# A minibinder against an LpdD-like protein from Eubacteriales

A binder that lies across exposed helices has to cover their nonpolar side chains while accommodating the charged ones alongside, which are costly to take out of water. The LpdD-like chaperone-like domain-containing protein from Eubacteriales poses this problem at a site where isoleucines and leucines sit among glutamates, arginines and lysine.

Target sequence: MIEIVRKKNRLELKMMAAGMGDDLCVMLTGGDRPHLGAVTVGSGTGDLKTFTFDRHKENIITELFSSRLKREYAGNFAVCCGIHMNNISQEELELVIQLCRDMAEELCALLKNRAG

Starting design, a minibinder of 94 residues: GLRIISEERLNDLIKRIKARPNKKDAKEALNVVKKVVEKDGEFKTEKELLDFISKEFKKLGLNSDDMQYFYLLVFATFEMSWEDYKRAKKKAAQ

This is the structural model for those sequences.
């Protein structure tokens, strides 16, 4: 189990990654009232497919995270996301994207070190 | 060639914007996408590209659910496209 936390201003985001044999399940969560908004599935060798619950925007985050993960990880993966912030500002939306990018980079670095 | 967004990503982005119910906001968001594409070659860094997108959406305001969705969608799509573009430029230089 790999766990990564990012805190900035009022945002606290967590990534948890669990192995399923050679495959991976990732959870991205955080904010004040998180609940599941989207799931992207894929592999390093296949296309990405996304399911989005009605009126949710997390598909953008799961797709961004999965796009980065896909470059480094050949196995199957699922990335689910539930991030919510009351009265989120434009700057806070940008921060969510930046923090999720940073966590994807750190996860990929950790996975590379374990590929021994 | 070497464009900041592939035709495939651009077509998918446009399709996703048009699929949302707020057609007035979709038209505004598509106009931002058009401005970005028209400036292809003028952005020297990822920051310049993303700052331009942020500024254009700030002018529009994020007053509806659809406009917030379009901002996030356009921003993330061009961020991912810049990463592809950067890799393509590096490979072409080898």
């Amino acid at each position: 189990m790999i766990e990564i936390v990012r805190k900035k201003n009022r945002l606290e985001l967590k990534m948890m990654a669990a192995g399923m044999g050679d495959d991976l399940c990732v959870m991205l969560t955080g904010g004040d009232r998180p609940h599941l908004g989207a799931v992207t599935v894929g592999s390093g060798t296949g296309d990405l497919k996304t399911f989005t619950f009605d009126r949710h925007k997390e598909n953008i985050i799961t797709e961004l995270f999965s796009s980065r993960l896909k470059r480094e990880y050949a196995g199957n993966f699922a990335v689910c996301c539930g991030i919510h912030m009351n009265n989120i500002s434009q700057e806070e939306l940008e921060l969510v994207i930046q923090l999720c990018r940073d966590m994807a980079e750190e996860l990929c670095a950790l996975l590379k070190n374990r590929a021994g | 060639g070497l464009r900041i967004i592939s035709e495939e990503r651009l077509n998918d982005l446009i399709k996703r914007i048009k699929a949302r119910p707020n057609k007035k906001d979709a038209k505004e968001a598509l106009n931002v996408v058009k401005k970005v594409v028209e400036k292809d070659g003028e952005f020297k860094t990822e920051k310049e590209l993303l700052d331009f997108i942020s500024k254009e959406f700030k002018k529009l305001g994020l007053n509806s659910d659809d406009m917030q969705y379009f901002y996030l969608l356009v921003f993330a799509t061009f961020e991912m496209s810049w990463e592809d573009y950067k890799r393509a430029k590096k490979k072409a230089a080898q």

The binder meets the site mainly through helix 4, with further contacts from helices 1 and 3 and a loop. Each trial makes one change to the current lead, the best design so far, and is judged against it. All structures and outcomes here are computed predictions, untested by experiment.

1. With E46K on the binder, predicted affinity roughly matches that of the starting design. E46, in helix 3, forms a salt bridge with target R101, and lysine puts a positive charge beside that arginine instead. The reversal may be tolerated because R101 also pairs with binder E79 and E83. The change is not kept.

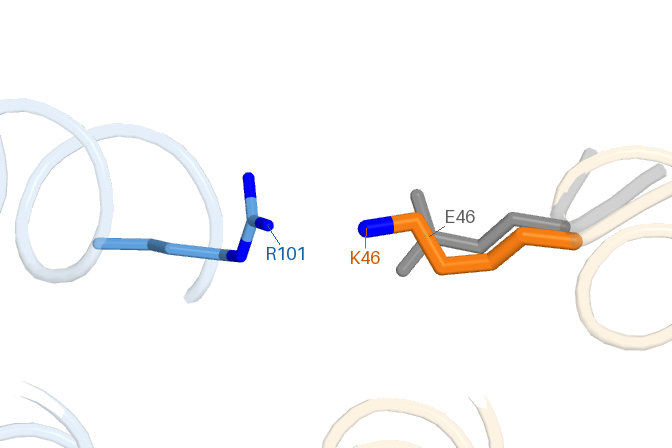
E46K beside target R101, with the old side chain in gray, the new one in orange and target residues in blue. Dashes in these pictures mark polar contacts in a single prediction; some don't hold up in repeat predictions, and the text doesn't count them.

2. R16I probably impairs binding severely. R16, in helix 1, forms a salt bridge with target E63, and with isoleucine there the binder cannot be placed reliably on the target. A short, branched hydrocarbon has neither the reach nor the charge to pair with a carboxylate, which may account for part of the loss.

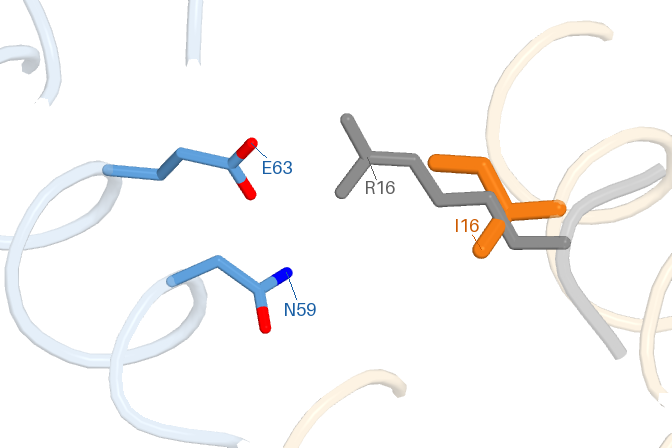
R16I with target N59 and E63.

3. Under L72Y, predicted binding to the target is far worse. L72, in helix 4, rests against target I60 and I97, whereas the tyrosine variant yields no dependable model of the complex. A rigid ring tipped with a hydroxyl is plausibly too bulky or too polar for this aliphatic surface.

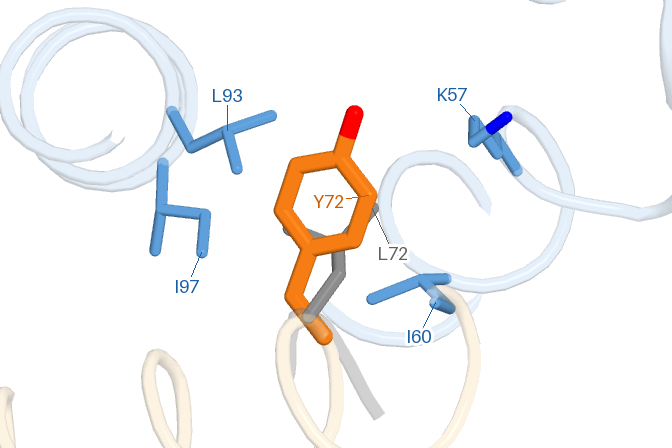
L72Y among target K57, I60, L93 and I97.

4. According to the prediction, the R16A variant binds the target worse than the current lead. Alanine gives up the salt bridge to target E63 and makes no lasting contact in its place. Since so small a residue is unlikely to clash, the result suggests that the arginine itself contributes.

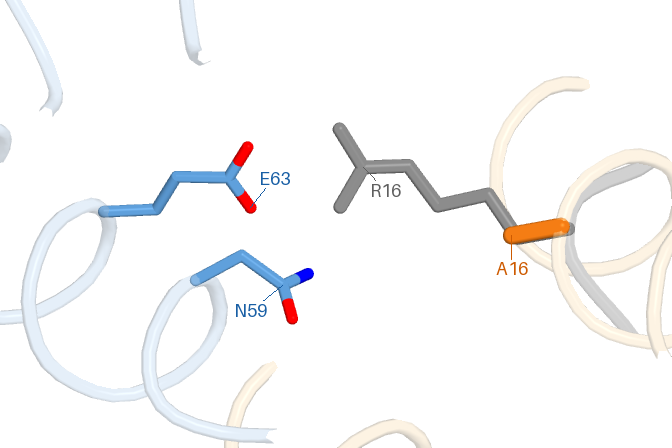
R16A with target N59 and E63.

5. With R87M, computed binding comes out about equal to that of the current lead. R87, in helix 4, lies against target R71, bringing like charges together. Methionine removes both the repulsion and the contact, and these effects may cancel or may each be small. The starting design remains the lead.

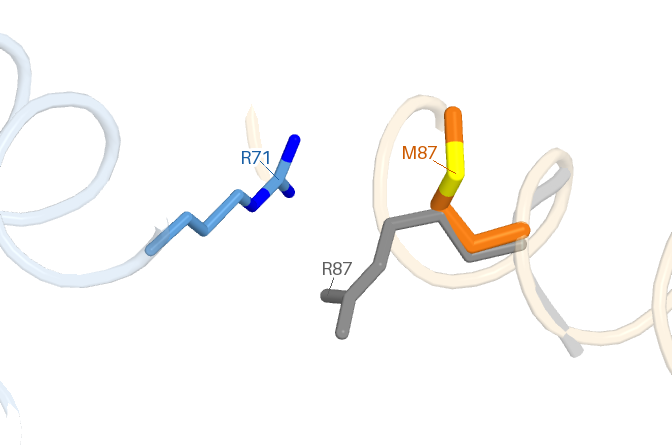
R87M beside target R71.

6. Against the target, L72M is predicted to make a better binder. Where leucine touches target I60 and I97, methionine keeps I60 and reaches K57, I61 and L93. Its unbranched, flexible chain can probably follow an uneven nonpolar surface more closely than either leucine or the tyrosine of trial 3. The L72M variant becomes the current lead.

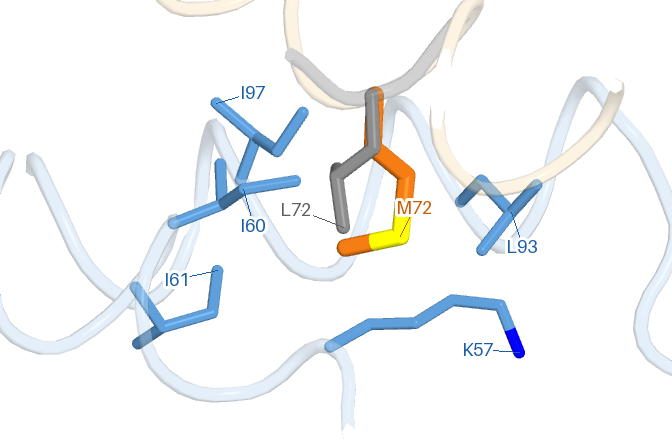
L72M among target K57, I60, I61, L93 and I97.

7. M80H on the binder leaves modelled affinity about level with the current lead. M80, in helix 4, sits against target L64 and S67, while histidine only grazes S67. Elsewhere, binder Q68 gains contact with target K57 and binder Y69 a hydrogen bond to target N59, as binder R87 stops packing against target R71. The gains may offset the losses, and the lead keeps M80.

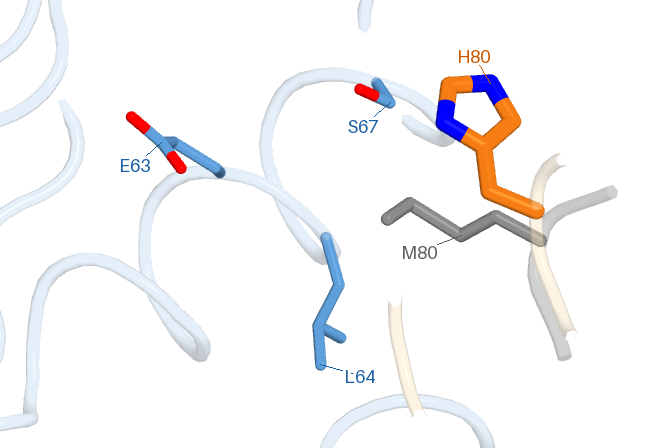
M80H with target E63, L64 and S67.

8. R16H is expected to impair binding. The salt bridge to target E63 disappears, and histidine finds no consistent partner. It is shorter than arginine and mostly uncharged at neutral pH. Together with the isoleucine and alanine variants, this points to a need for a long, positively charged side chain.

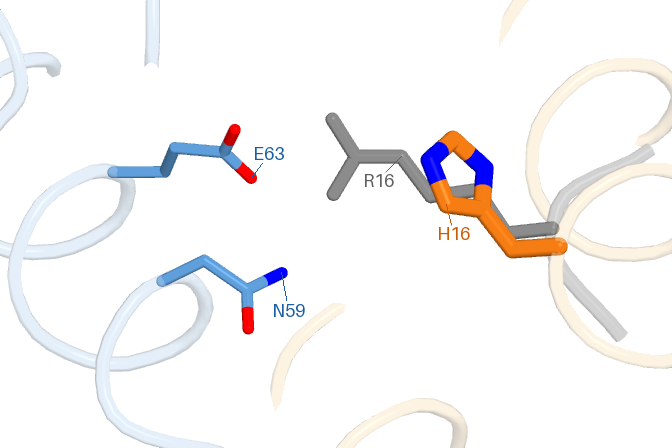
R16H with target N59 and E63.

9. Under Y69R, modelled binding is much worse. Y69, in helix 4, lies on target K57 and I60, but the arginine variant has no credible bound arrangement. An aromatic ring suits both an isoleucine and the hydrocarbon stem of a lysine. Arginine probably covers them less well and brings its own positive charge toward K57.

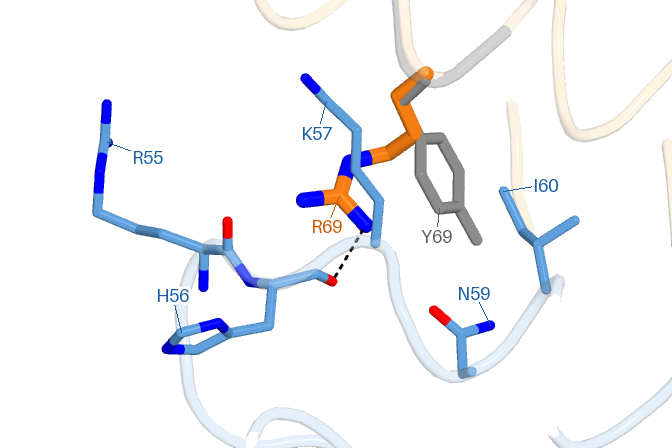
Y69R with target R55, H56, K57, N59 and I60.

10. The prediction has the L62F variant binding far worse than the current lead. L62, in the loop before helix 4, leans on target Q90, and with phenylalanine the placement of the binder becomes uncertain. That modest contact does not explain so large a loss, though the ring might crowd the interface or disturb the loop.

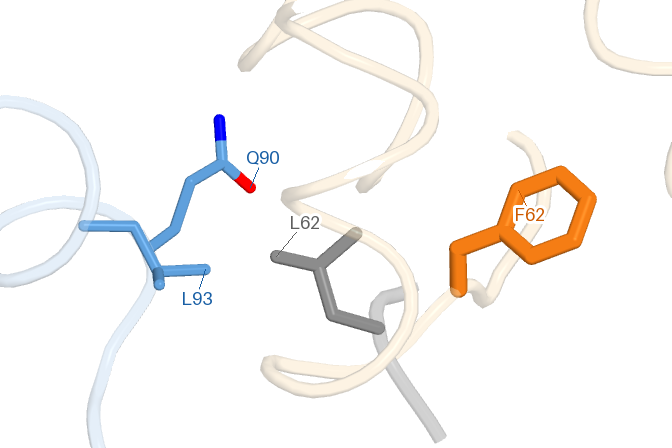
L62F laid onto the earlier design's pose, with target Q90 and L93.

11. With A76W, predicted binding comes out weaker than for the current lead. A76, in helix 4, only brushes target I60, whereas tryptophan covers I60, E63 and L64. Binder Q68 and Y69 gain the same contacts as in trial 7, but binder M80 loses its packing against target L64, and binder R87 against target R71. The large indole may wedge that end of the helix away, costing more than its own contacts return. The lead keeps A76.

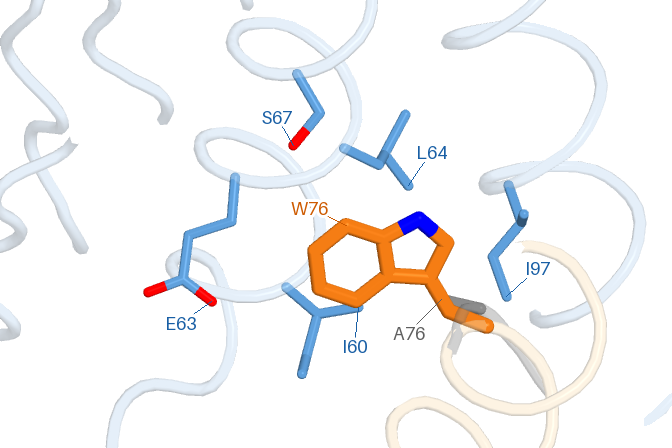
A76W among target I60, E63, L64, S67 and I97.

12. L73I makes for a much worse binder in the prediction. L73, in helix 4, contacts target I60, and its isomer gives no trustworthy complex. Size and hydrophobicity hardly differ, so shape is the likely cause: isoleucine branches next to the backbone, which restricts its orientations within a helix.

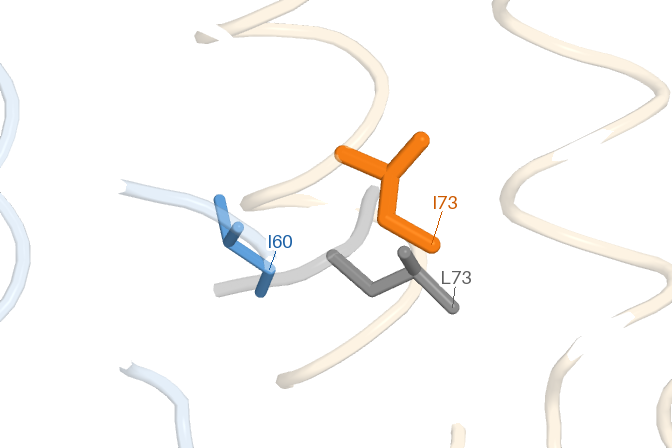
L73I beside target I60.

13. With F75D on the binder, computed affinity falls sharply relative to the current lead. F75, in helix 4, rests on target I97, while the aspartate variant finds no well-defined position on the target. The change removes an aromatic surface and would presumably leave a carboxylate beside hydrocarbon and near the like charge of target E94.

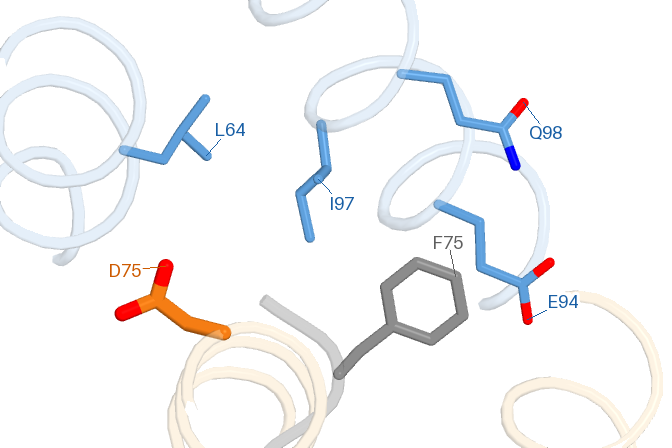
F75D laid onto the earlier design's pose, with target L64, E94, I97 and Q98.

14. Q68A is predicted to weaken binding. Q68, in helix 4, lies against target L93, and alanine touches target K57 instead. Glutamine has a polar tip, but its methylene groups can cover a leucine, and a lone methyl probably cannot make up for that. Q68 stays.

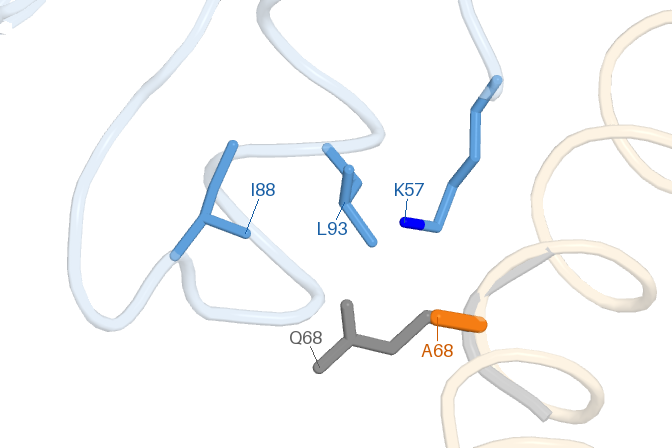
Q68A with target K57, I88 and L93.

15. Under E79I, predicted binding to the target is far better. In the current lead, E79 of helix 4 lies along target R101 without the salt bridge it makes in the starting design. Isoleucine keeps that contact and adds target L64. The likely benefit is that hydrocarbon replaces a partly buried charge, suiting both the leucine and the stem of the arginine. The current lead now carries L72M/E79I.

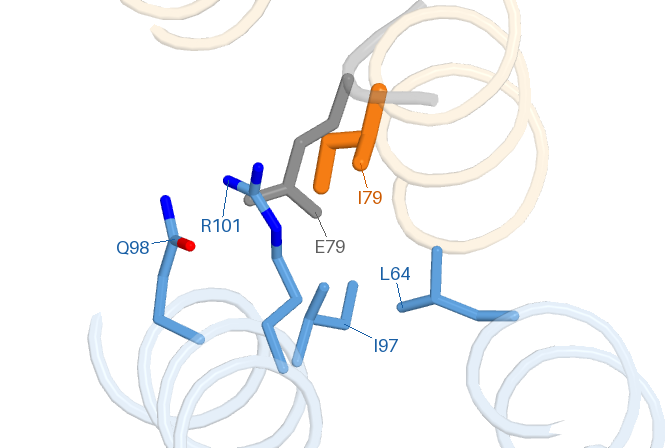
E79I among target L64, I97, Q98 and R101.

16. According to the prediction, the Y71F variant binds far worse than the current lead. Y71, in helix 4, fits against target Q90, L93 and E94 and forms a hydrogen bond to E94. With phenylalanine, no reliable complex emerges. Because only the hydroxyl is removed, its hydrogen bond appears important for seating the ring.

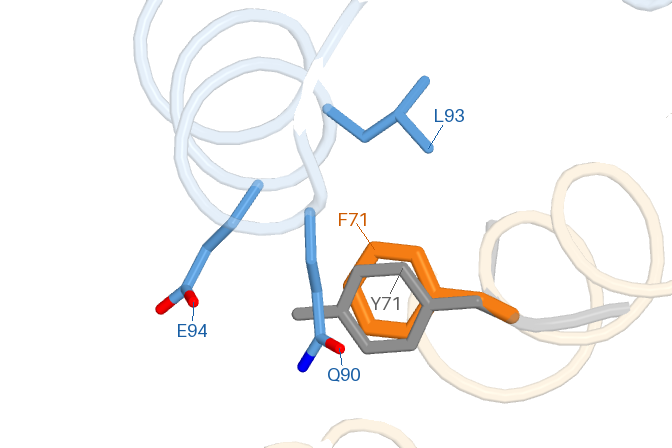
Y71F laid onto the earlier design's pose, with target Q90, L93 and E94.

17. With F75Y, modelled binding comes out about equal to that of the current lead. Either ring covers target E94 and I97, and tyrosine adds a hydrogen bond to target Q98. That bond may simply replace one made with water. Set beside F75D, the result suggests that the ring is what counts here. The change is not carried forward.

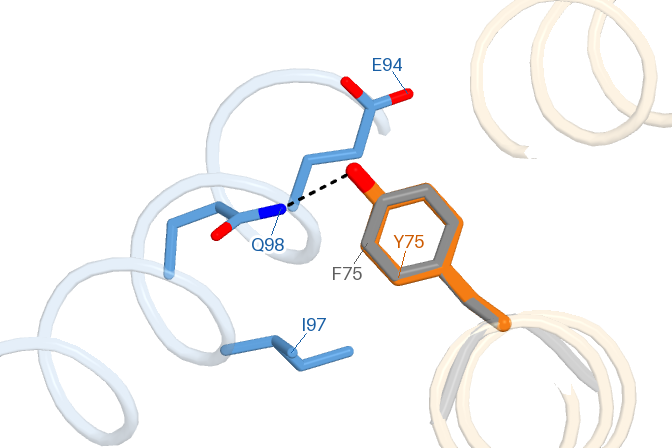
F75Y with target E94, I97 and Q98.

The best design of the series carries L72M/E79I. It is predicted to bind far better than the starting design, and its interface is modelled with confidence.

Final sequence: GLRIISEERLNDLIKRIKARPNKKDAKEALNVVKKVVEKDGEFKTEKELLDFISKEFKKLGLNSDDMQYFYMLVFATFIMSWEDYKRAKKKAAQ

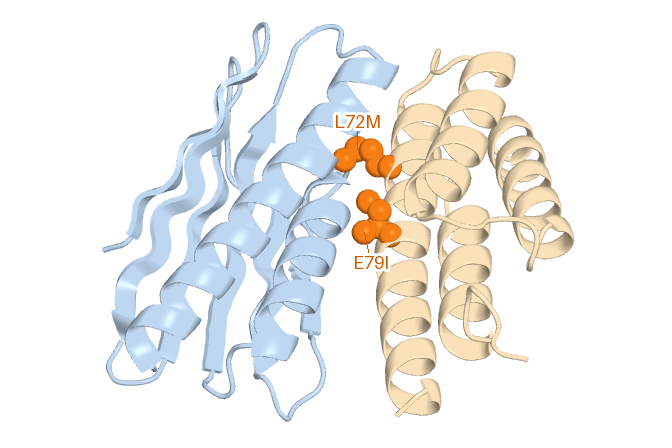
The final complex, with the target in pale blue, the binder in pale orange and the side chains of L72M/E79I as orange spheres.

For this target, the predictions favor a helix whose nonpolar face closely fits target I60, I61, L64, L93 and I97. On the binder, that means flexible methionine at 72, isoleucine at 79, leucine at 73 and aromatic rings at 69 and 75, supported by Q68, a small A76 and the loop residue L62. The polar groups that appear to matter most are the hydroxyl of binder Y71, bonded to target E94, and the long cation of binder R16, paired with target E63. Binder positions 46, 80 and 87 tolerate the replacements tried.

The predictions disfavor giving up either of those polar groups, trading the rings at binder positions 69 and 75 for charges, adding bulky rings at 62, 72 or 76, and branching next to the backbone at 73. They favor side chains that fit the nonpolar surface while leaving their neighbors' packing intact.